A tyrosine sits on a helix of this target, a bacterial nucleotidyltransferase, with a leucine and an isoleucine nearby and charged side chains around them. Here a series of nanobody variants is ranked against that patch, each compared with the best so far, the working design. Every structure and binding outcome is computed, and none is measured.

Target sequence: MSQLNTDYYARCIATLDKAFTTLKHLTSDDDLYDIYRAACVKEFEIILEQTGKLLKKCLKPYFASSKQVDQLNFKDVFRYAAKHGLLELAEAERWLQYRDNRNDTAHDYGAGFADDTLVLLPQFIQDAYRVNEVIKNQP

Starting nanobody: EVQLVESGGGLVQPGRSLTLSCAASGFTVTDNLAGWYRQAPGKQRELVAAILGRYIRYADSVKGRFTISRDNAKNSIYLQMNSLRPEDTALYYCAAEDLDTGGRYWGQGTQVTVSS

Predicted structure:
């Protein structure tokens, strides 16, 4: 039986979860703080991008052609996911917020922007695990 | 039981190169933090380089001269040390941290001496 492969996505979430757990116990002057923070921020970026790509694939049955789905911008993917019941509305709104934060982090990487990302991670990790289950359960 | 075994230390002239190796057992370097620390006589142990997955961190004093790498098949990490200076003289330790347990492990160290 074949289904959408989420192994890479799940591995990225697990890496983020583990790295963030360690980071929470470090002070910013710890020699290893920066490597754990970098891992957290980058895995956040990767997971966010992969979520959009995987959800876009889940949306294909709701569109007349794959070309229409392929043309959706990133935020529309989450709006349509909510419309079609793949995500709850509040969930989708949080994913839009995560996308906005990721753009800031990618363009102006400093301690303040990285710290803003870290604040989001407890909810983001739970949301990412939830999406992994949604995607795995697609017929 | 976790074991980290360093090798490759020695006496070298300034400007020369060495490669340190660290073989791990009872612990998988691929999925965990691993790195190199050093301790010079009378000084505190300091981070030299660390690797966590695709992420690498160097001490400022070694950037551009030292390179950390990993061989997942051999469960080993390496430190290529180029353009060695007398101030690089230290006991070099392989270190690892298991992300699942938080356990931190140290090797016994390998001596690097840079002297004319």
């Amino acid at each position: 039986m074949s289904q959408l492969n989420t192994d890479y996505y799940a591995r990225c979430i697990a890496t983020l979860d583990k790295a963030f757990t360690t980071l929470k116990h470090l002070t910013s002057d710890d020699d290893l703080y920066d490597i754990y923070r970098a891992a957290c921020v980058k895995e956040f970026e990767i997971i966010l991008e992969q979520t959009g790509k995987l959800l876009k694939k889940c949306l294909k049955p709701y569109f007349a052609s794959s070309k229409q789905v392929d043309q959706l911008n990133f935020k529309d993917v989450f709006r349509y996911a909510a419309k079609h019941g793949l995500l709850e509305l509040a969930e989708a709104e949080r994913w839009l917020q995560y996308r906005d934060n990721r753009n800031d982090t990618a363009h102006d990487y400093g301690a303040g922007f990285a710290d803003d990302t870290l604040v989001l991670l407890p909810q983001f990790i739970q949301d990412a695990y939830r999406v992994n289950e949604v995607i795995k359960n697609q017929p | 039981e976790v074991q980290l075994v360093e090798s490759g230390g020695g006496l070298v002239q300034p400007g020369r190169s060495l490669t340190l190796s660290c073989a791990a057992s009872g612990f998988t370097v691929t999925d965990n933090l691993a790195g190199w620390y050093r301790q010079a006589p009378g000084k505190q142990r300091e981070l030299v380089a660390a690797i966590l997955g695709r992420y690498i961190r160097y001490a400022d004093s070694v950037k551009g001269r030292f390179t950390i790498s990993r061989d997942n098949a051999k469960n080993s990490i390496y430190l290529q040390m180029n353009s060695l200076r007398p101030e690089d003289t230290a006991l070099y330790y392989c270190a690892a941290e298991d992300l699942d347990t938080g356990g931190r492990y140290w090797g016994q160290g390998t001596q690097v001496t840079v002297s004319s």

That tyrosine is the target's Y36. At the start, the binder meets it with L33, L52 and L99, from its loops CDR1, CDR2 and CDR3 respectively. Numbering runs sequentially along each chain, without an antibody scheme.

## Step 1: Positions 57 and 102

When R to K at position 57 and G to I at position 102 are applied together, binding is predicted to strengthen. In CDR2, lysine keeps arginine's salt bridge to target D34 and its packing against I35, adding a hydrogen bond to the target backbone at D31. In CDR3, isoleucine grazes target T21 and H25, where glycine had no lasting contact. Binder E97 also gains a hydrogen bond to target Y36. Neither mutation can be credited alone, and both enter the working design.

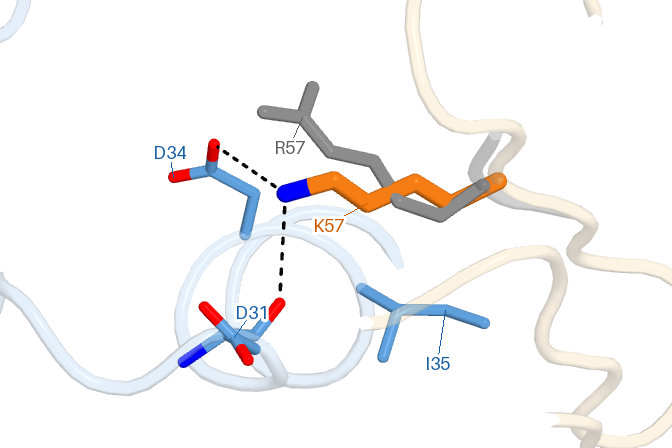
R to K at position 57, with the old side chain gray, the new one orange, and target D31, D34 and I35 blue. Each close-up shows one of several predicted models, with close polar atoms joined by dashes; the description keeps to bonds found in a majority of the models.

## Step 2: Position 104

With R to G at position 104, predicted binding gets worse. This CDR3 arginine only brushes target D30 and L32, and glycine gives up even that. The light contact may matter, or glycine may make the loop too flexible. Arginine stays.

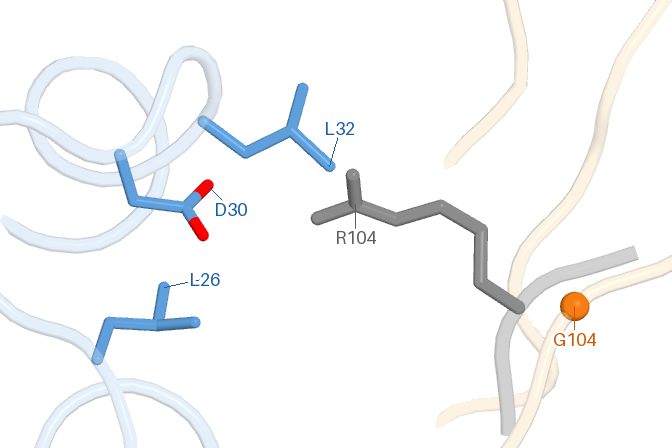
R to G at position 104, near target L26, D30 and L32.

## Step 3: Position 97

E to Q at position 97 makes the nanobody a far better binder in the model. This CDR3 residue still hydrogen bonds to target Y36 and now packs against it too. Binder I102 settles onto target T22 and H25, and binder R104 onto target L32, while CDR2 loses some packing on target I35 and A38. A neutral amide plausibly suits these hydrophobic surroundings better than a charged group of equal reach. Glutamine is carried forward.

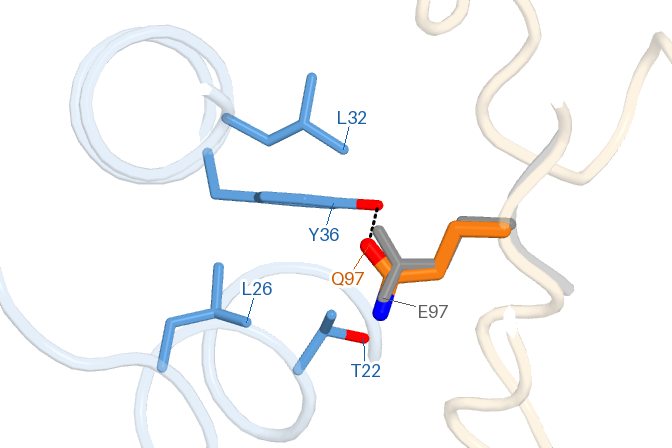
E to Q at position 97, with target T22, L26, L32 and Y36.

## Step 4: Position 97 again

When Q to T at position 97 is applied, modelled binding weakens sharply. Threonine only skims target Y36, losing glutamine's hydrogen bond and packing, and binder R104 loses its hold on target D30 and L32. Being neutral and polar is apparently insufficient without the length to reach the tyrosine. Glutamine stays.

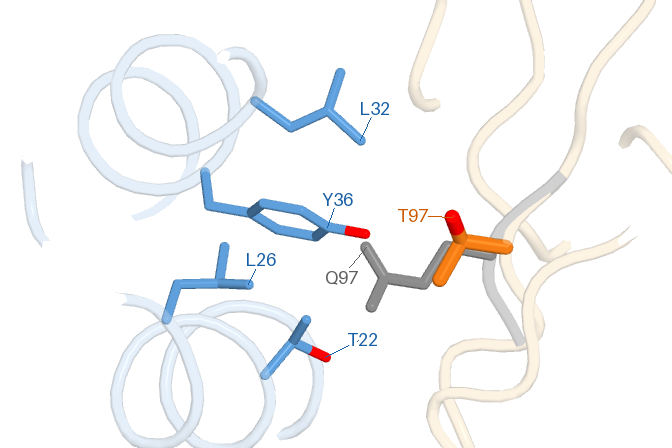
Q to T at position 97, with target T22, L26, L32 and Y36.

## Step 5: Position 51

As for I to M at position 51, predicted binding stays about where it was. This CDR2 isoleucine hardly reaches target I35, and methionine makes no consistent contact, as befits a peripheral position. Elsewhere, binder Y55 gains packing on target A38 while binder R54 loses a hydrogen bond to target Y8. The mutation is left out.

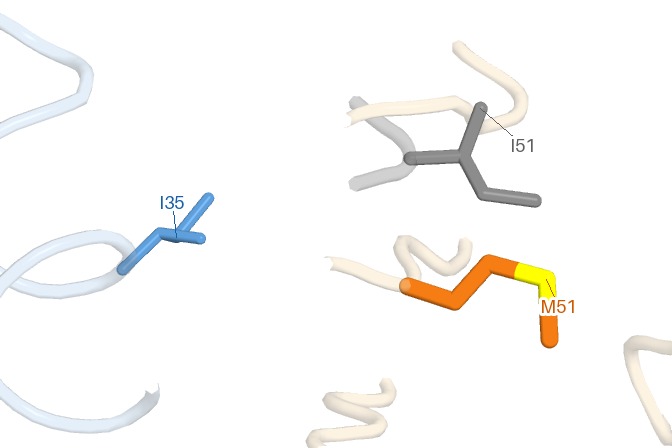
I to M at position 51, beside target I35.

## Step 6: Positions 33 and 104

L to Y at position 33 and R to L at position 104 together make little difference to predicted binding. In CDR1, tyrosine covers target L32, I35 and Y36 as leucine did. The new leucine at 104 still rests on target L32 but cannot form arginine's salt bridges to D30 and D31.

The binder's framework also loses packing on target D31 and L32, while its loops gain contacts with target T15 and A39. These changes may offset one another. Neither mutation is kept.

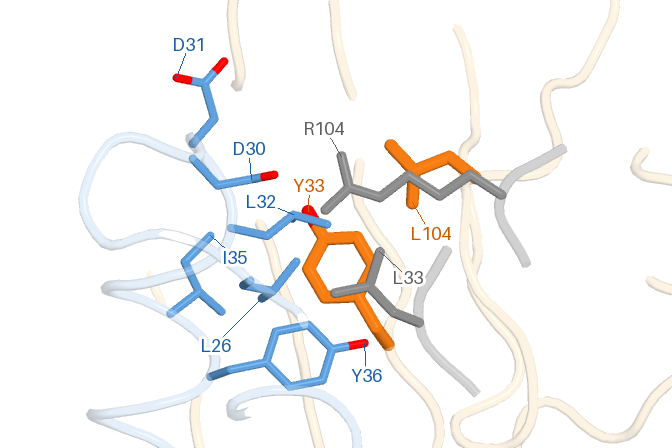
L to Y at position 33 and R to L at position 104, with target D30, D31, L32, I35 and Y36.

## Step 7: Position 55

When Y to F at position 55 is applied, binding is expected to weaken. The CDR2 ring still lies against target I35, A39 and K42, and adds A38, but loses its hydrogen bond and packing with target E43. Binder R54 also loses its bond to target Y8. Tyrosine's hydroxyl seems to anchor this part of the loop, and tyrosine stays.

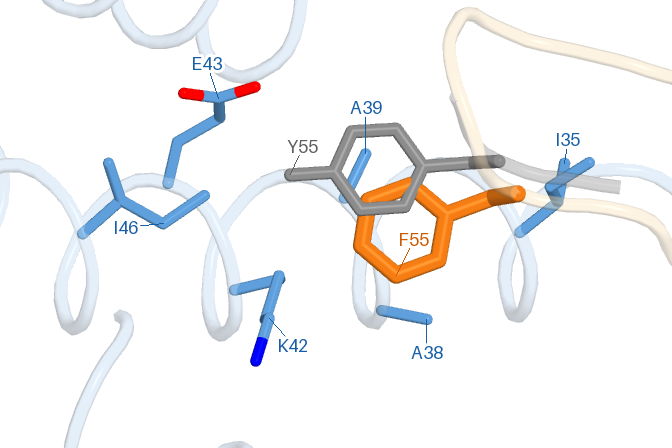
Y to F at position 55, with target I35, A38, A39, K42 and E43.

## Step 8: Position 33

With L to I at position 33, predicted binding gets much worse. Both isomers touch target L32, I35 and Y36, so their own contacts do not explain the drop. Elsewhere, binder Q97 loses packing on target Y36, and binder R54 its bond to target Y8. Isoleucine branches closer to the backbone than leucine or tyrosine, which might disturb neighboring loops. Leucine stays.

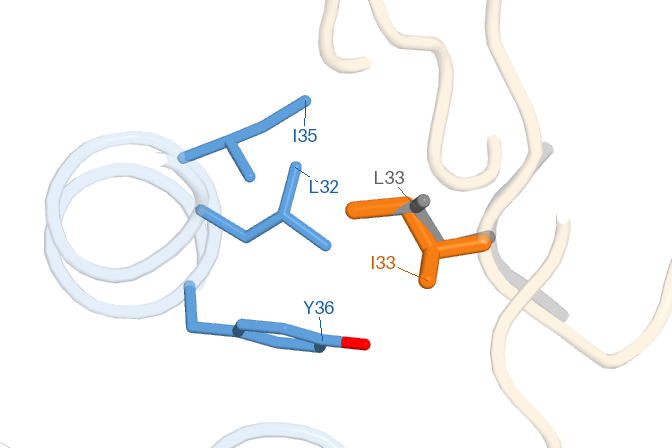
L to I at position 33, against target L32, I35 and Y36.

## Step 9: Position 52

L to Y at position 52 makes the nanobody bind better in the model. Leucine at this CDR2 position touches only target Y36. Tyrosine extends that packing to target T15, A19 and A39 and hydrogen bonds to the T15 backbone. The larger ring appears to fill space between helices while placing its hydroxyl beside a partner. It joins the working design.

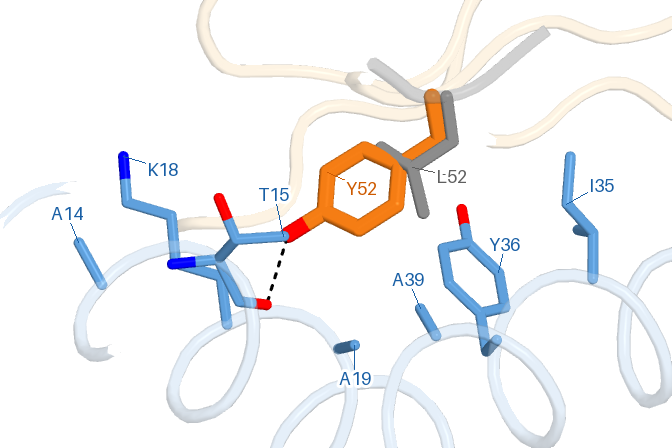
L to Y at position 52, among target T15, A19, Y36 and A39.

## Step 10: Position 52 again

When Y to R at position 52 is applied, predicted binding weakens greatly. The variant cannot be placed reliably on the target, so its contacts are unknown. A flexible, charged side chain is probably a poor substitute for a ring nestled among target T15, A19, Y36 and A39. Tyrosine stays.

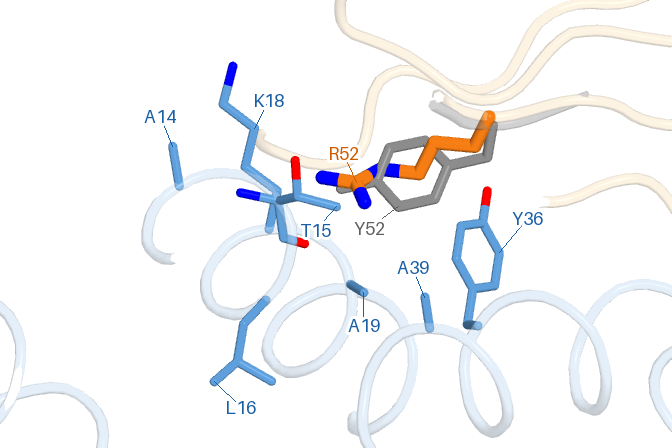
Y to R at position 52, laid onto the working design's pose, with target T15, A19, Y36 and A39.

## Step 11: Position 102

Turning to I to H at position 102, computed binding holds roughly level. Histidine keeps isoleucine's packing on target T22 and H25, reaches T21 and hydrogen bonds to T22, while binder Y52 loses packing on target Y36. A new hydrogen bond need not help, since polar groups give up bonds to water to form it. Isoleucine remains.

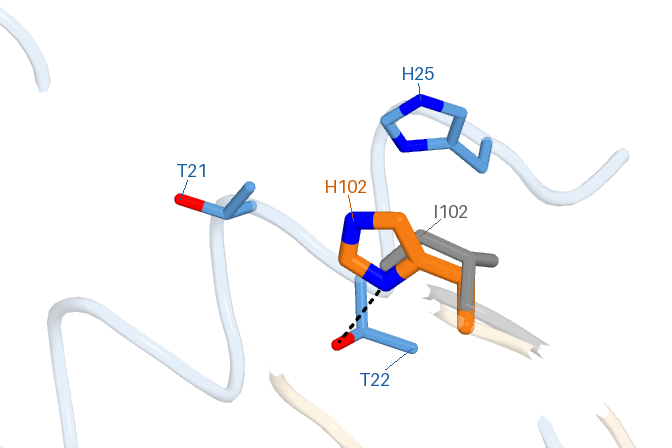
I to H at position 102, beside target T21, T22 and H25.

## Step 12: Positions 54 and 55

R to W at position 54 and Y to R at position 55 make for a far worse predicted binder. In the working design, both CDR2 residues engage target E43, with the arginine also bonding to target Y8 and the tyrosine lying along the helix. The variant has no dependable modelled arrangement. Disrupting that network is a likely cause, though the blame cannot be divided. Both mutations are dropped.

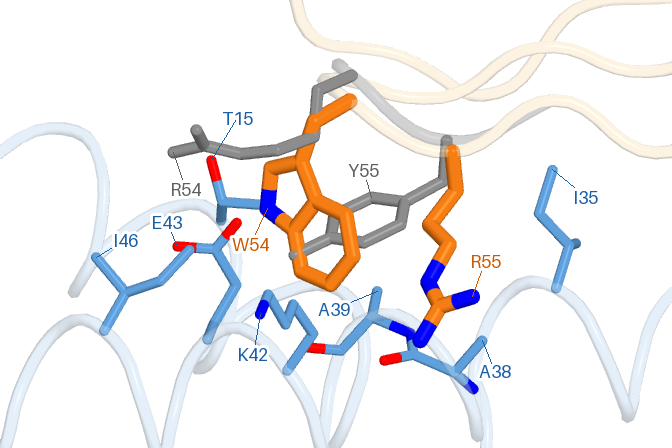
R to W at position 54 and Y to R at position 55, laid onto the working design's pose, with target I35, A39, K42 and E43.

## Step 13: Position 56

When I to L at position 56 is applied, binding is expected to remain much the same. Either side chain at this CDR2 position only grazes target I35, so there seems little to gain or lose. The working design is unchanged.

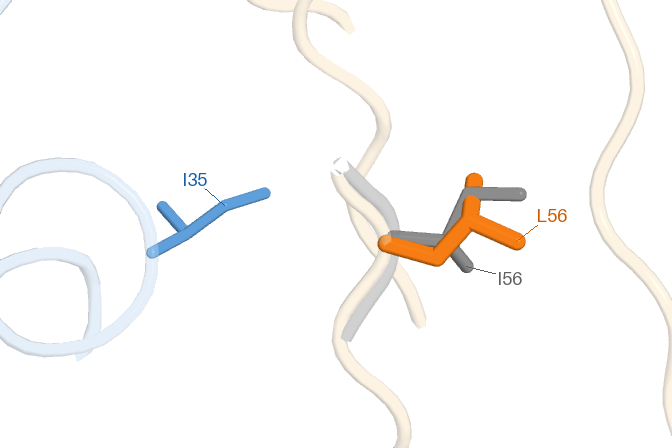
I to L at position 56, near target I35.

## Step 14: Position 55

With Y to K at position 55, predicted binding gets far worse, and no trustworthy complex emerges. Lysine could in principle pair with target E43, but it lacks the ring that lies across target I35, A38, A39 and K42. The milder loss with phenylalanine suggests that the ring matters beyond its hydroxyl. Tyrosine stays.

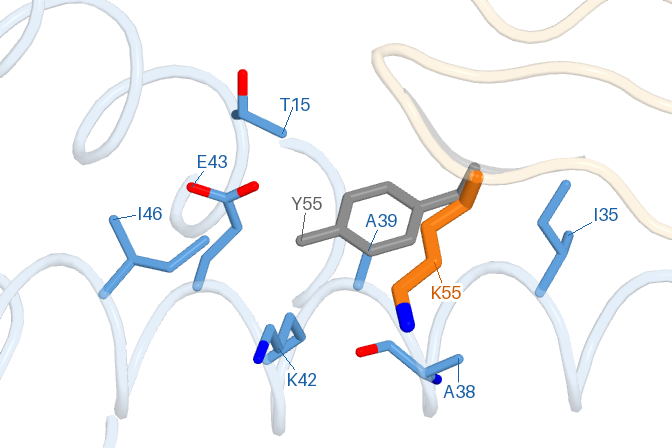
Y to K at position 55, laid onto the working design's pose, with target I35, A38, A39, K42 and E43.

## Step 15: Positions 31 and 54

D to W at position 31 and R to N at position 54 make the nanobody bind worse in the model. In CDR1, aspartate's glancing contact with target K18 gives way to tryptophan packing on target R11 and A14. Asparagine hydrogen bonds to target Y8 and E43 and rests against E43 and I46, but arginine's salt bridge to E43 is gone. Losing that charge pair may outweigh the added contacts, though neither mutation is tested alone. Neither is kept.

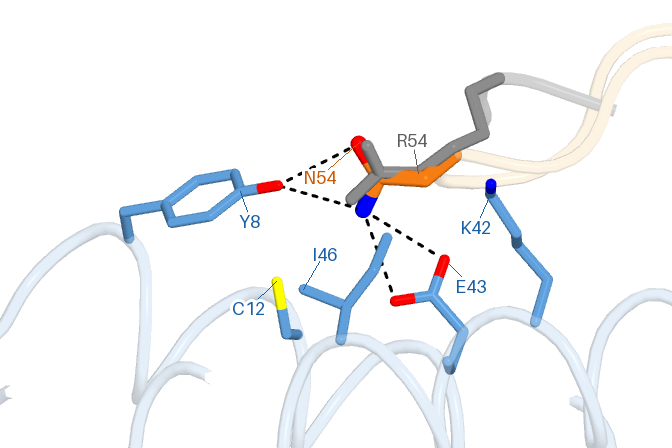
R to N at position 54, with target Y8, C12, K42, E43 and I46.

## What this target wants

The best design overall carries R to K at position 57, G to I at position 102, E to Q at position 97 and L to Y at position 52. It is predicted to bind far better than the start.

Final nanobody: EVQLVESGGGLVQPGRSLTLSCAASGFTVTDNLAGWYRQAPGKQRELVAAIYGRYIKYADSVKGRFTISRDNAKNSIYLQMNSLRPEDTALYYCAAQDLDTIGRYWGQGTQVTVSS

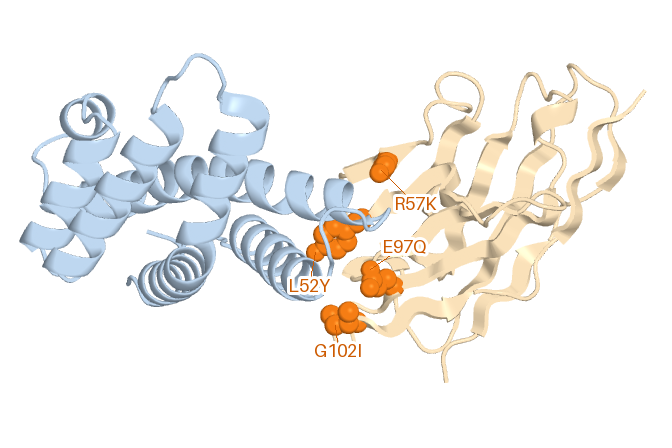
The final complex, with the target pale blue, the binder pale orange and side chains that differ from the start as orange spheres.

The predictions favor surrounding target Y36 with well-fitted, uncharged binder side chains: leucine at 33, glutamine at 97, and a tyrosine at 52 that also reaches the backbone of target T15. Near target E43, they favor tyrosine at binder position 55, for both ring and hydroxyl, and probably arginine at 54.

Around that core, binder K57 and R104 pair with the target's aspartates, and binder I102 lies against target T22 and H25, where histidine does about as well. Binder L99 and D100 engage target K18 but are never varied.

In the binder, the predictions argue against isoleucine at 33, a shortened or acidic side chain at 97, glycine at 104, and positive charges in place of the tyrosines at 52 and 55. Conservative swaps at 51 and 56 offer little.